# Side-chain replacements in a minibinder against a DUF4429 domain-containing protein

The target was a DUF4429 domain-containing protein.

Target sequence: MAELQLEGAELVLHLSGAEKAEAVHGDLRVPLSAVRGVEVLDDTHGWTGIGVGFKVGMRVPGVATVATVRGHGEKMFIAVHGDTPRGVRVRLADAPWDEWIVGCADPEAVAATLASAS

Starting binder: DELAFAIALNELLDEQLDEFERRYPGDPALIYRAYGSFFLFGKIATSRADAIRRYRDFVAEVERNQ

Modelled complex:
């Protein structure tokens, strides 16, 4: 399961081996200074790249989305599973992604941690 | 290993797509074509240099066909 961690001055999205294969992508890293906001999402499935866009990775509706998604002048990375419907939306600037959408068991704890570190 | 190579190559071509989108904003038909081409390059390229060559060939074709 994908997991957000602080590693020094970086925010890292750790992908499992299966998720790396599915998304064809390694772990994602940004400086903490790139984080512009963190929002708790009560339902991450509404954030799987709605609208016209391009996706590289896996998307199985109702099951999981682990993919890079591009569209409407935005680039997102989505790591969402059906068994973790809640999560966080991490907004970024001056980074290769504009947002990360990450399912997690305790999104309030994750959001509080990122708010206090940034 | 094969997965690590595929990941590294896909990440490289993802960076090239970022550059392409910066260079040609506001042309969705072209972006659709670029997306498909760069995804294919990641699947068939035999090296990083081969992937970059395929990217450059695509850009040159776009410039000829304005």
């Amino acid at each position: 399961m994908a997991e957000l961690q602080l590693e020094g001055a970086e925010l890292v999205l750790h992908l499992s081996g299966a998720e790396k294969a599915e998304a064809v992508h390694g772990d994602l890293r940004v400086p903490l200074s790139a984080v512009r906001g963190v929002e708790v999402l009560d339902d991450t499935h509404g954030w799987t790249g709605i609208g016209v866009g391009f996706k590289v990775g896996m998307r199985v509706p109702g099951v999981a989305t682990v993919a890079t998604v591009r569209g409407h002048g935005e680039k997102m990375f989505i790591a969402v599973h059906g068994d973790t419907p809640r999560g966080v939306r991490v907004r970024l600037a001056d980074a290769p992604w504009d947002e990360w959408i990450v399912g997690c068991a305790d999104p309030e704890a994750v959001a509080a941690t990122l708010a206090s570190a940034s | 290993d094969e997965l690590a190579f595929a990941i590294a190559l896909n990440e490289l071509l993802d960076e090239q797509l970022d550059e392409f989108e910066r260079r040609y904003p506001g042309d969705p038909a072209l972006i659709y074509r670029a997306y498909g081409s760069f995804f294919l390059f990641g699947k068939i390229a035999t090296s990083r240099a081969d992937a970059i060559r395929r990217y450059r060939d695509f850009v040159a074709e776009v410039e000829r066909n304005q």

All structures and binding outcomes here were computational predictions, and none was measured.

## E21D/Y32L/Y35I

Binder Glu21 formed a salt bridge with target Arg70. Binder Tyr32 and Tyr35 lay against target Phe54, with Tyr35 also touching the target's Val56 and hydrogen-bonding to its Lys55 backbone. Replacing all three weakened the modelled interaction. The mutant could not be placed reliably, but a shorter acid and the loss of aromatic surface were both plausible costs.

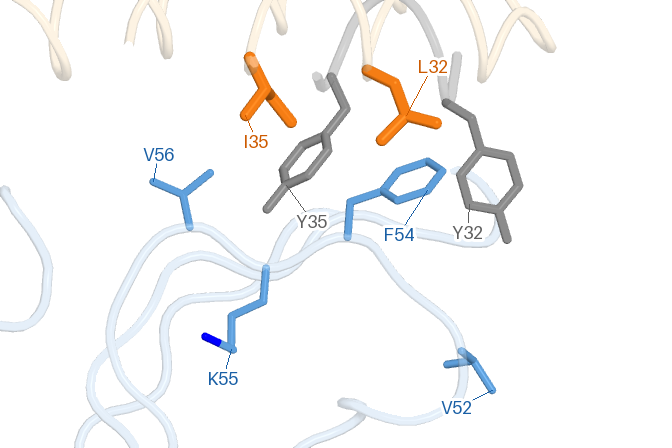
Y35I and Y32L near target Val52, Phe54, Lys55 and Val56, with old side chains gray, new ones orange and target residues blue. These views use one predicted model apiece and draw its polar contacts as dashes; only those that persist from model to model count as bonds in the text.

## P25R

Binder Pro25, in a loop without lasting target contact, became arginine. Predicted affinity rose, and this mutant became the parent sequence, the base for further replacements. Arg25 also stayed clear of the target, so contacts did not explain the gain.

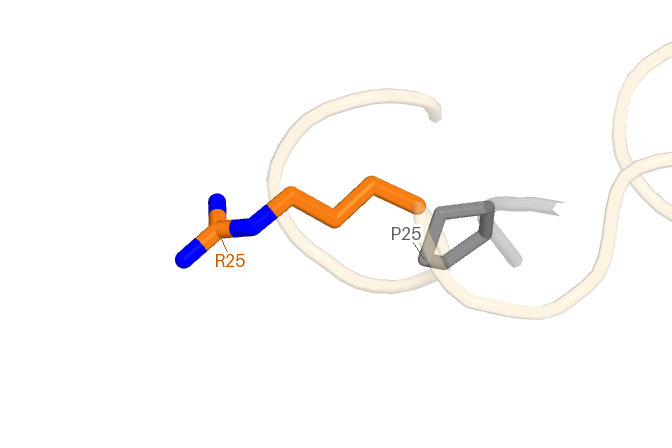
P25R, with no target residue close enough to draw.

## F39H

In the binder's second helix, Phe39 rested on target Phe54 and Val56. Histidine there was predicted to be harmless but no real gain, and was not kept. Its more polar ring reached the same residues, suggesting that the position did not need a strongly hydrophobic group.

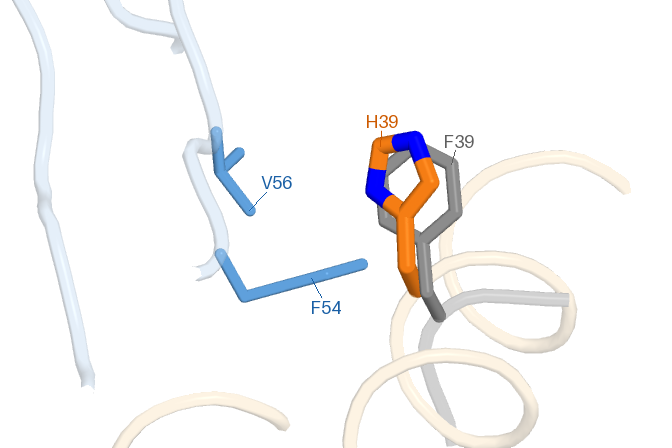
F39H beside target Phe54 and Val56.

## A6L/E21Y/F39L

These replacements involved binder Ala6, which grazed target Val24, Glu21, paired with target Arg70, and Phe39, against target Phe54 and Val56. The mutant scored far below the parent sequence and had no dependable binding geometry. Neutral tyrosine could not reproduce the salt bridge, though that effect was not isolated.

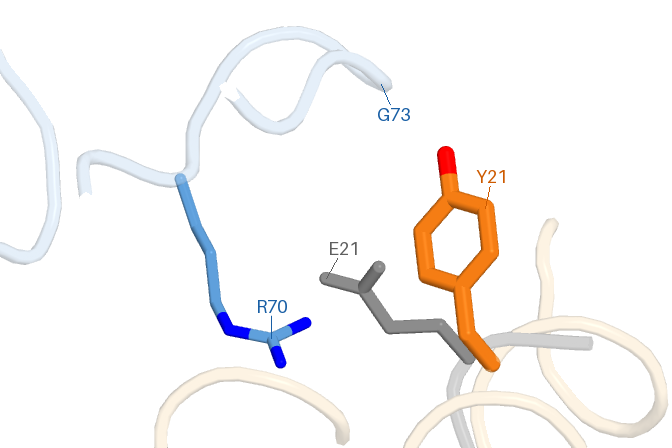
E21Y overlaid on the parent's pose, near target Arg70 and Gly73.

## A6I/S37I/L40D

Binder Ala6 only brushed target Val24, while Ser37 and Leu40 had no regular target partners. With all three replaced, predicted affinity fell sharply. The new residues made no additional contacts, leaving the drop unexplained at the interface. A charge replacing leucine might have disturbed the binder's own packing.

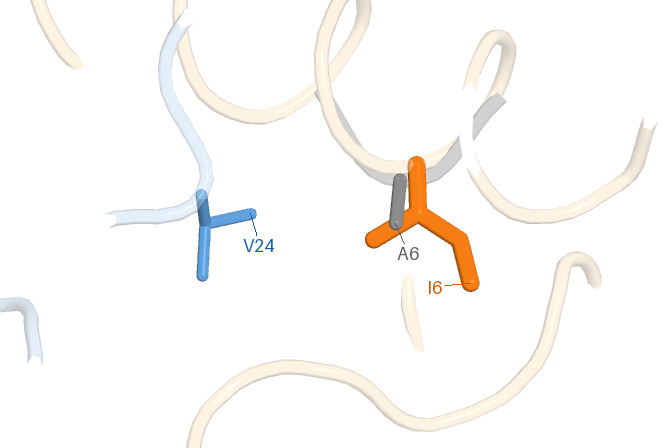
A6I beside target Val24.

## D14G/L17I/Y32Q

Binder Asp14 formed salt bridges with target Arg70 and Lys75, and its backbone hydrogen-bonded to that arginine. Binder Leu17 also touched the arginine, while Tyr32 skimmed target Gly71 and His72. The triple mutant was predicted to bind much more weakly. Its placement was uncertain, but glycine removed a complementary charge and may have loosened the first helix.

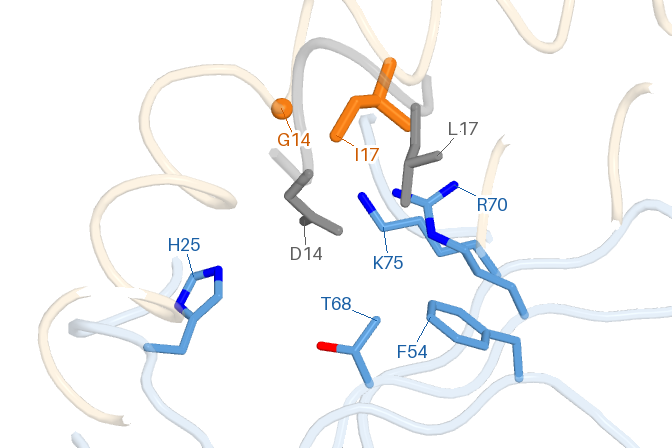
D14G and L17I overlaid on the parent's pose, near target His25, Phe54, Thr68, Arg70 and Lys75.

## S37V/F39G/I44T

Of binder Ser37, Phe39 and Ile44, all in the second helix, only Phe39 consistently met the target, at Phe54 and Val56. The modelled interaction got stronger, and all three replacements entered the parent sequence.

Gly39 scarcely reached target Phe54, but binder Leu17 now contacted that ring, and binder Tyr35 met target Gly53. Removing bulk may have let the helices settle closer to the target, although no single replacement could be credited.

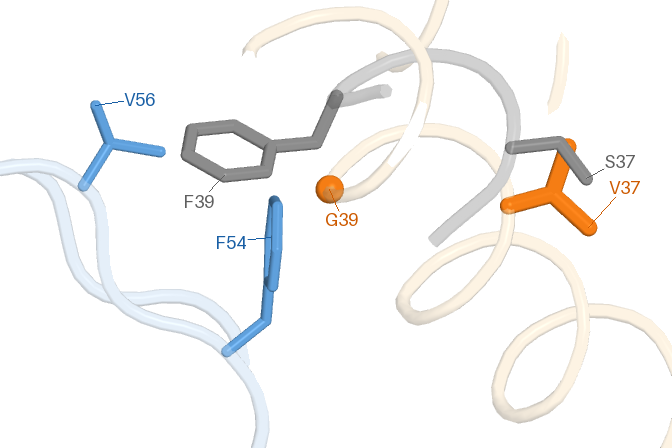
F39G and S37V with target Phe54 and Val56.

## L3I/D14K/L17M

Binder Leu3 touched target Ala21, Asp14 paired with target Arg70 and Lys75, and Leu17 lay against target Phe54 and Arg70. Replacing them was predicted to be very harmful, and no trustworthy complex emerged. Lys14 would have faced positive target side chains, making repulsion a likely contributor.

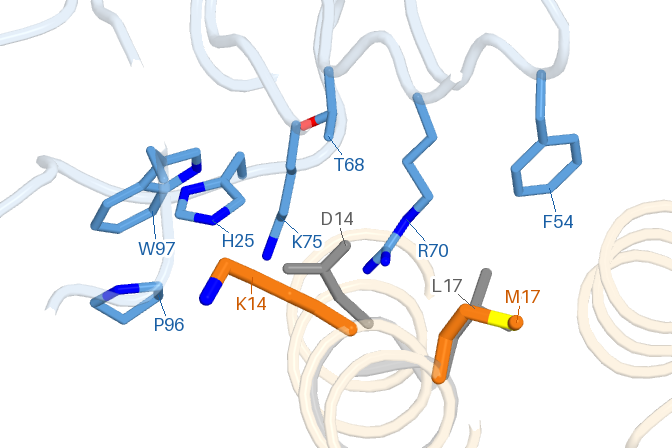
D14K and L17M overlaid on the parent's pose, with target residues including Phe54, Arg70 and Lys75.

## V37I

Binder Val37, which had no persistent target contact, was enlarged to isoleucine. The mutant scored below the parent sequence. Ile37 likewise stayed off the target, yet binder Tyr35 lost contact with target Gly53. The extra bulk may have shifted packing within the binder.

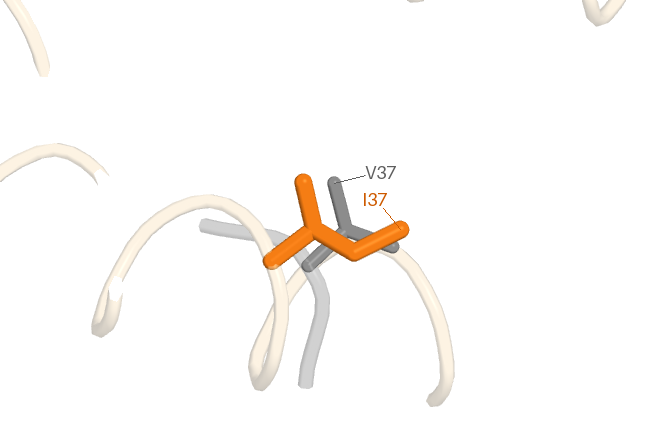
V37I, with no target residue within drawing range.

## N10M

In the first helix, binder Asn10 leaned on target Val24 and hydrogen-bonded to its backbone. With methionine there, predicted affinity fell steeply. Met10 still touched that valine but lacked the hydrogen bond, and binder Tyr35 left target Gly53. Hydrophobic contact apparently could not substitute for a polar partner to the backbone.

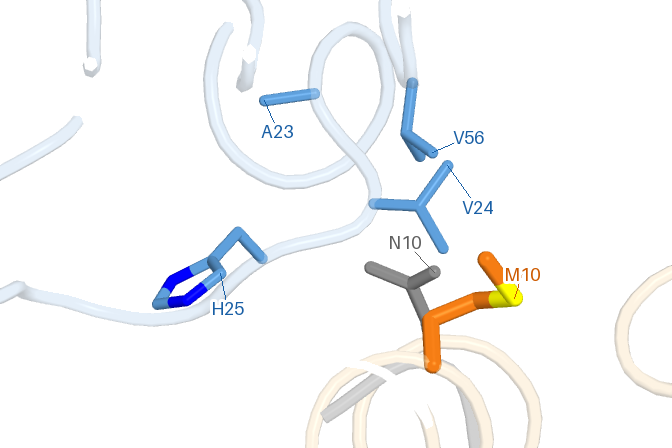
N10M near target Ala23, Val24, His25 and Val56.

## L3A/I7E/E11D

Binder Leu3 met target Ala21, and Ile7 nestled against target Lys20, Val24 and His25. Binder Glu11 touched the target's His25 and hydrogen-bonded to its Gly26 backbone. After these replacements, the modelled interaction got much weaker, with no well-defined pose. Reduced hydrophobic cover and a shorter reach at position 11 could both have contributed.

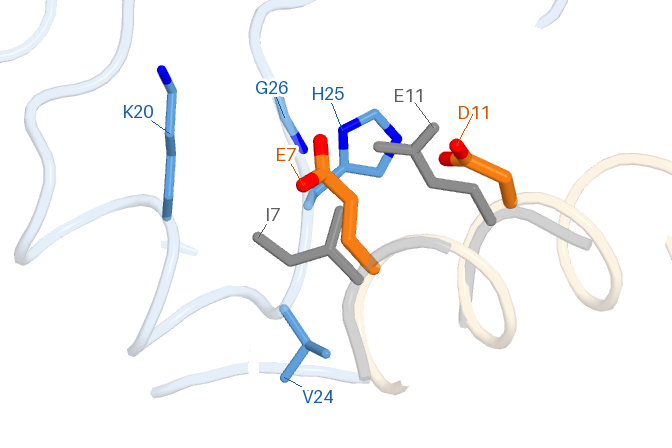
I7E and E11D overlaid on the parent's pose, near target Lys20, Val24, His25 and Gly26.

## N10F/R23K/A49E

Binder Asn10, hydrogen-bonded to target Val24, was replaced along with Arg23 and Ala49, which lay outside the interface. This mutant was predicted to bind more weakly. Phe10 lost the bond but touched target Val24 and Val56, while binder Glu11 gained a hydrogen bond to target His25. These contacts, or the accompanying replacements, may have softened the loss relative to N10M.

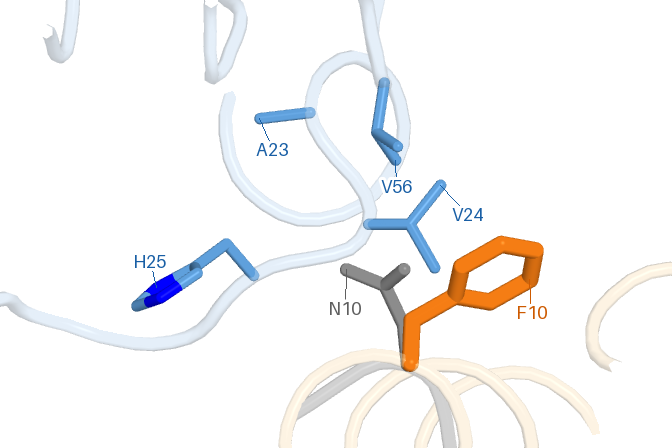
N10F near target Ala23, Val24, His25 and Val56.

## Y35Q

Binder Tyr35 sat against target Gly53, Phe54 and Arg70. Glutamine in its place scored far below the parent sequence.

The binder shifted, with Gln35 touching target Phe54 and Lys55 and hydrogen-bonding to the latter's backbone. Binder Ile31 and Phe38 also reached target Phe54. However, binder Glu11 lost target His25 and Gly26, and binder Glu21 traded its salt bridge with target Arg70 for simple contact. The tyrosine probably helped orient the whole binder.

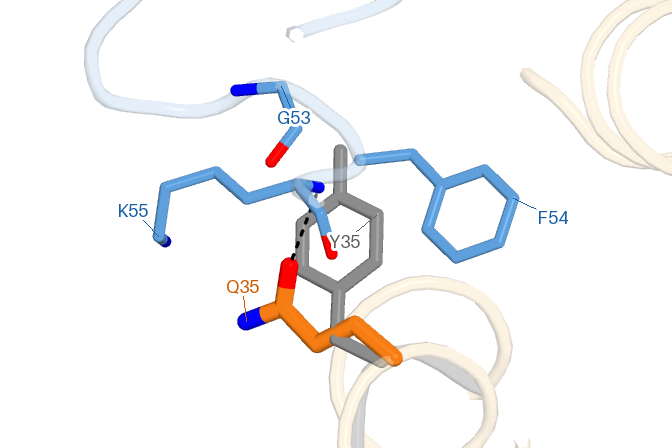
Y35Q with the old binder overlaid on the new pose, near target Gly53, Phe54 and Lys55.

## L3V/N10M/E11T

Binder Leu3 contacted target Ala21, while Asn10 and Glu11 hydrogen-bonded to the target backbone at Val24 and Gly26. Together, the replacements were predicted to be strongly harmful. Val3 kept its partner and Met10 touched target Val24 and Val56, but Thr11 disengaged and binder Asp18 no longer rested against target Lys75. The missing backbone hydrogen bonds likely mattered, as N10M alone had suggested.

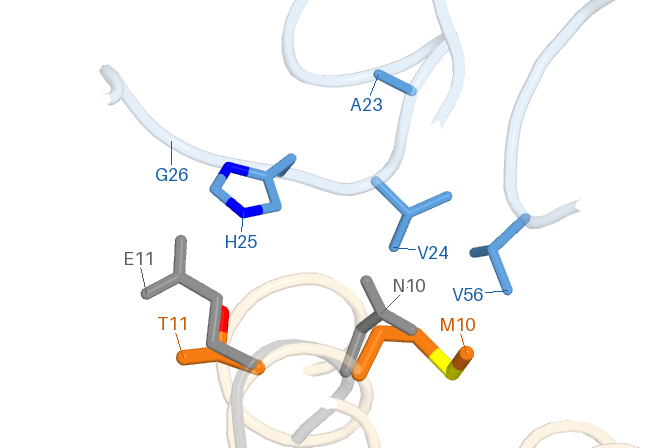
N10M and E11T near target Ala23, Val24, His25, Gly26 and Val56.

## A6W/E11Q/D18W

Binder Ala6 lay at the edge of target Val24, Glu11 engaged target His25 and Gly26, and Asp18 formed salt bridges with target Arg70 and Lys75. The mutant's predicted affinity fell greatly, and its position on the target was unresolved. Lost charge pairing and crowding by the tryptophans were possible causes.

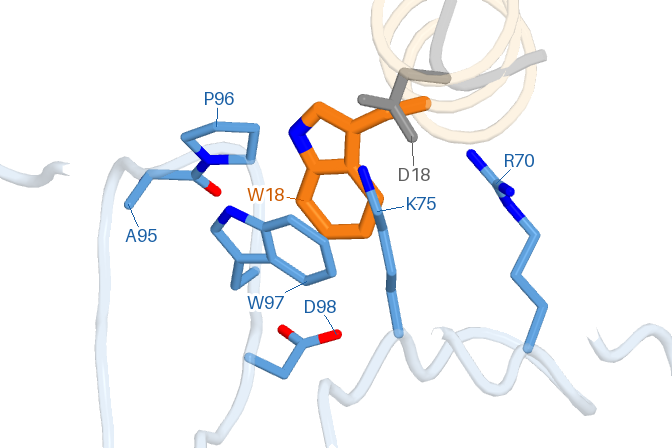
D18W with target residues including Arg70, Lys75 and Pro96.

## N10V

Binder Asn10, the partner of the target's Val24 backbone, became valine. The modelled interaction got far weaker. As with methionine, contact with target Val24 survived, while the hydrogen bond and the contact between binder Tyr35 and target Gly53 disappeared. Similar results from long and short hydrophobic residues pointed to a need for the amide.

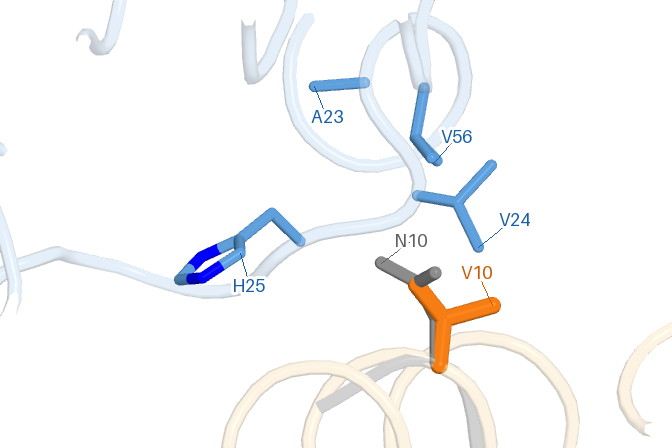
N10V near target Ala23, Val24, His25 and Val56.

## G26D/G36P/G42A

Binder Gly26 lay in a loop, and Gly36 and Gly42 in the second helix, none in sustained contact with the target. The mutant was predicted to bind more tightly, and its replacements were kept. The new residues formed no steady target contacts to explain this. Replacing flexible glycines may have stiffened the binder.

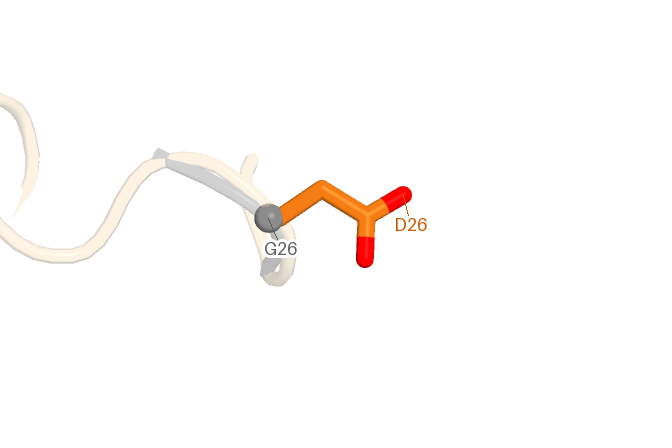
G26D, with no target residue near enough to show.

## The resulting design and the target's preferences

The best design carried P25R/G26D/G36P/S37V/F39G/G42A/I44T. It scored far above the starting binder and had a confidently predicted interface.

Final binder: DELAFAIALNELLDEQLDEFERRYRDDPALIYRAYPVFGLFAKTATSRADAIRRYRDFVAEVERNQ

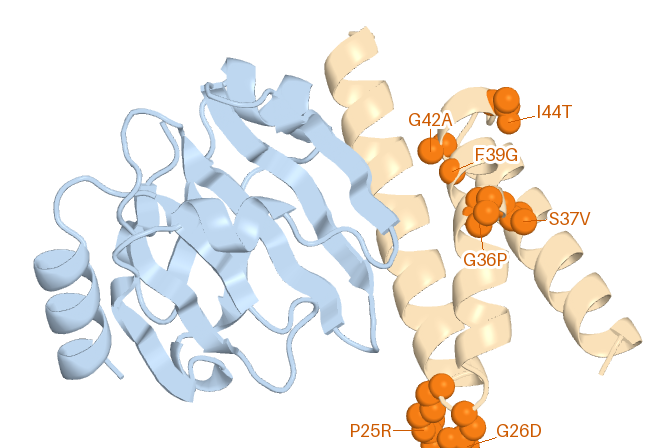
The final complex, with the target pale blue, the binder pale orange and side chains differing from the start as orange spheres.

The predictions favored preserving the binding face of the first helix. There, hydrophobic Leu3 and Ile7 covered the patch around target Ala21 and Val24, while polar Asn10 and Glu11 hydrogen-bonded to the target's loop backbone. Acidic Asp14, Asp18 and Glu21 complemented the positive patch of target Arg70 and Lys75. Binder Leu17, together with aromatic Tyr35 from the second helix, lay against target Phe54 and Arg70. Single replacements supported Asn10 and Tyr35 directly, whereas the rest were tested only in combinations.

The predictions disfavored hydrophobic residues at binder position 10, glutamine at 35, isoleucine at 37 and combinations that removed or reversed the interface acids. They favored Arg25, a combination that removed bulk at 39, and another that replaced glycines away from the target contacts.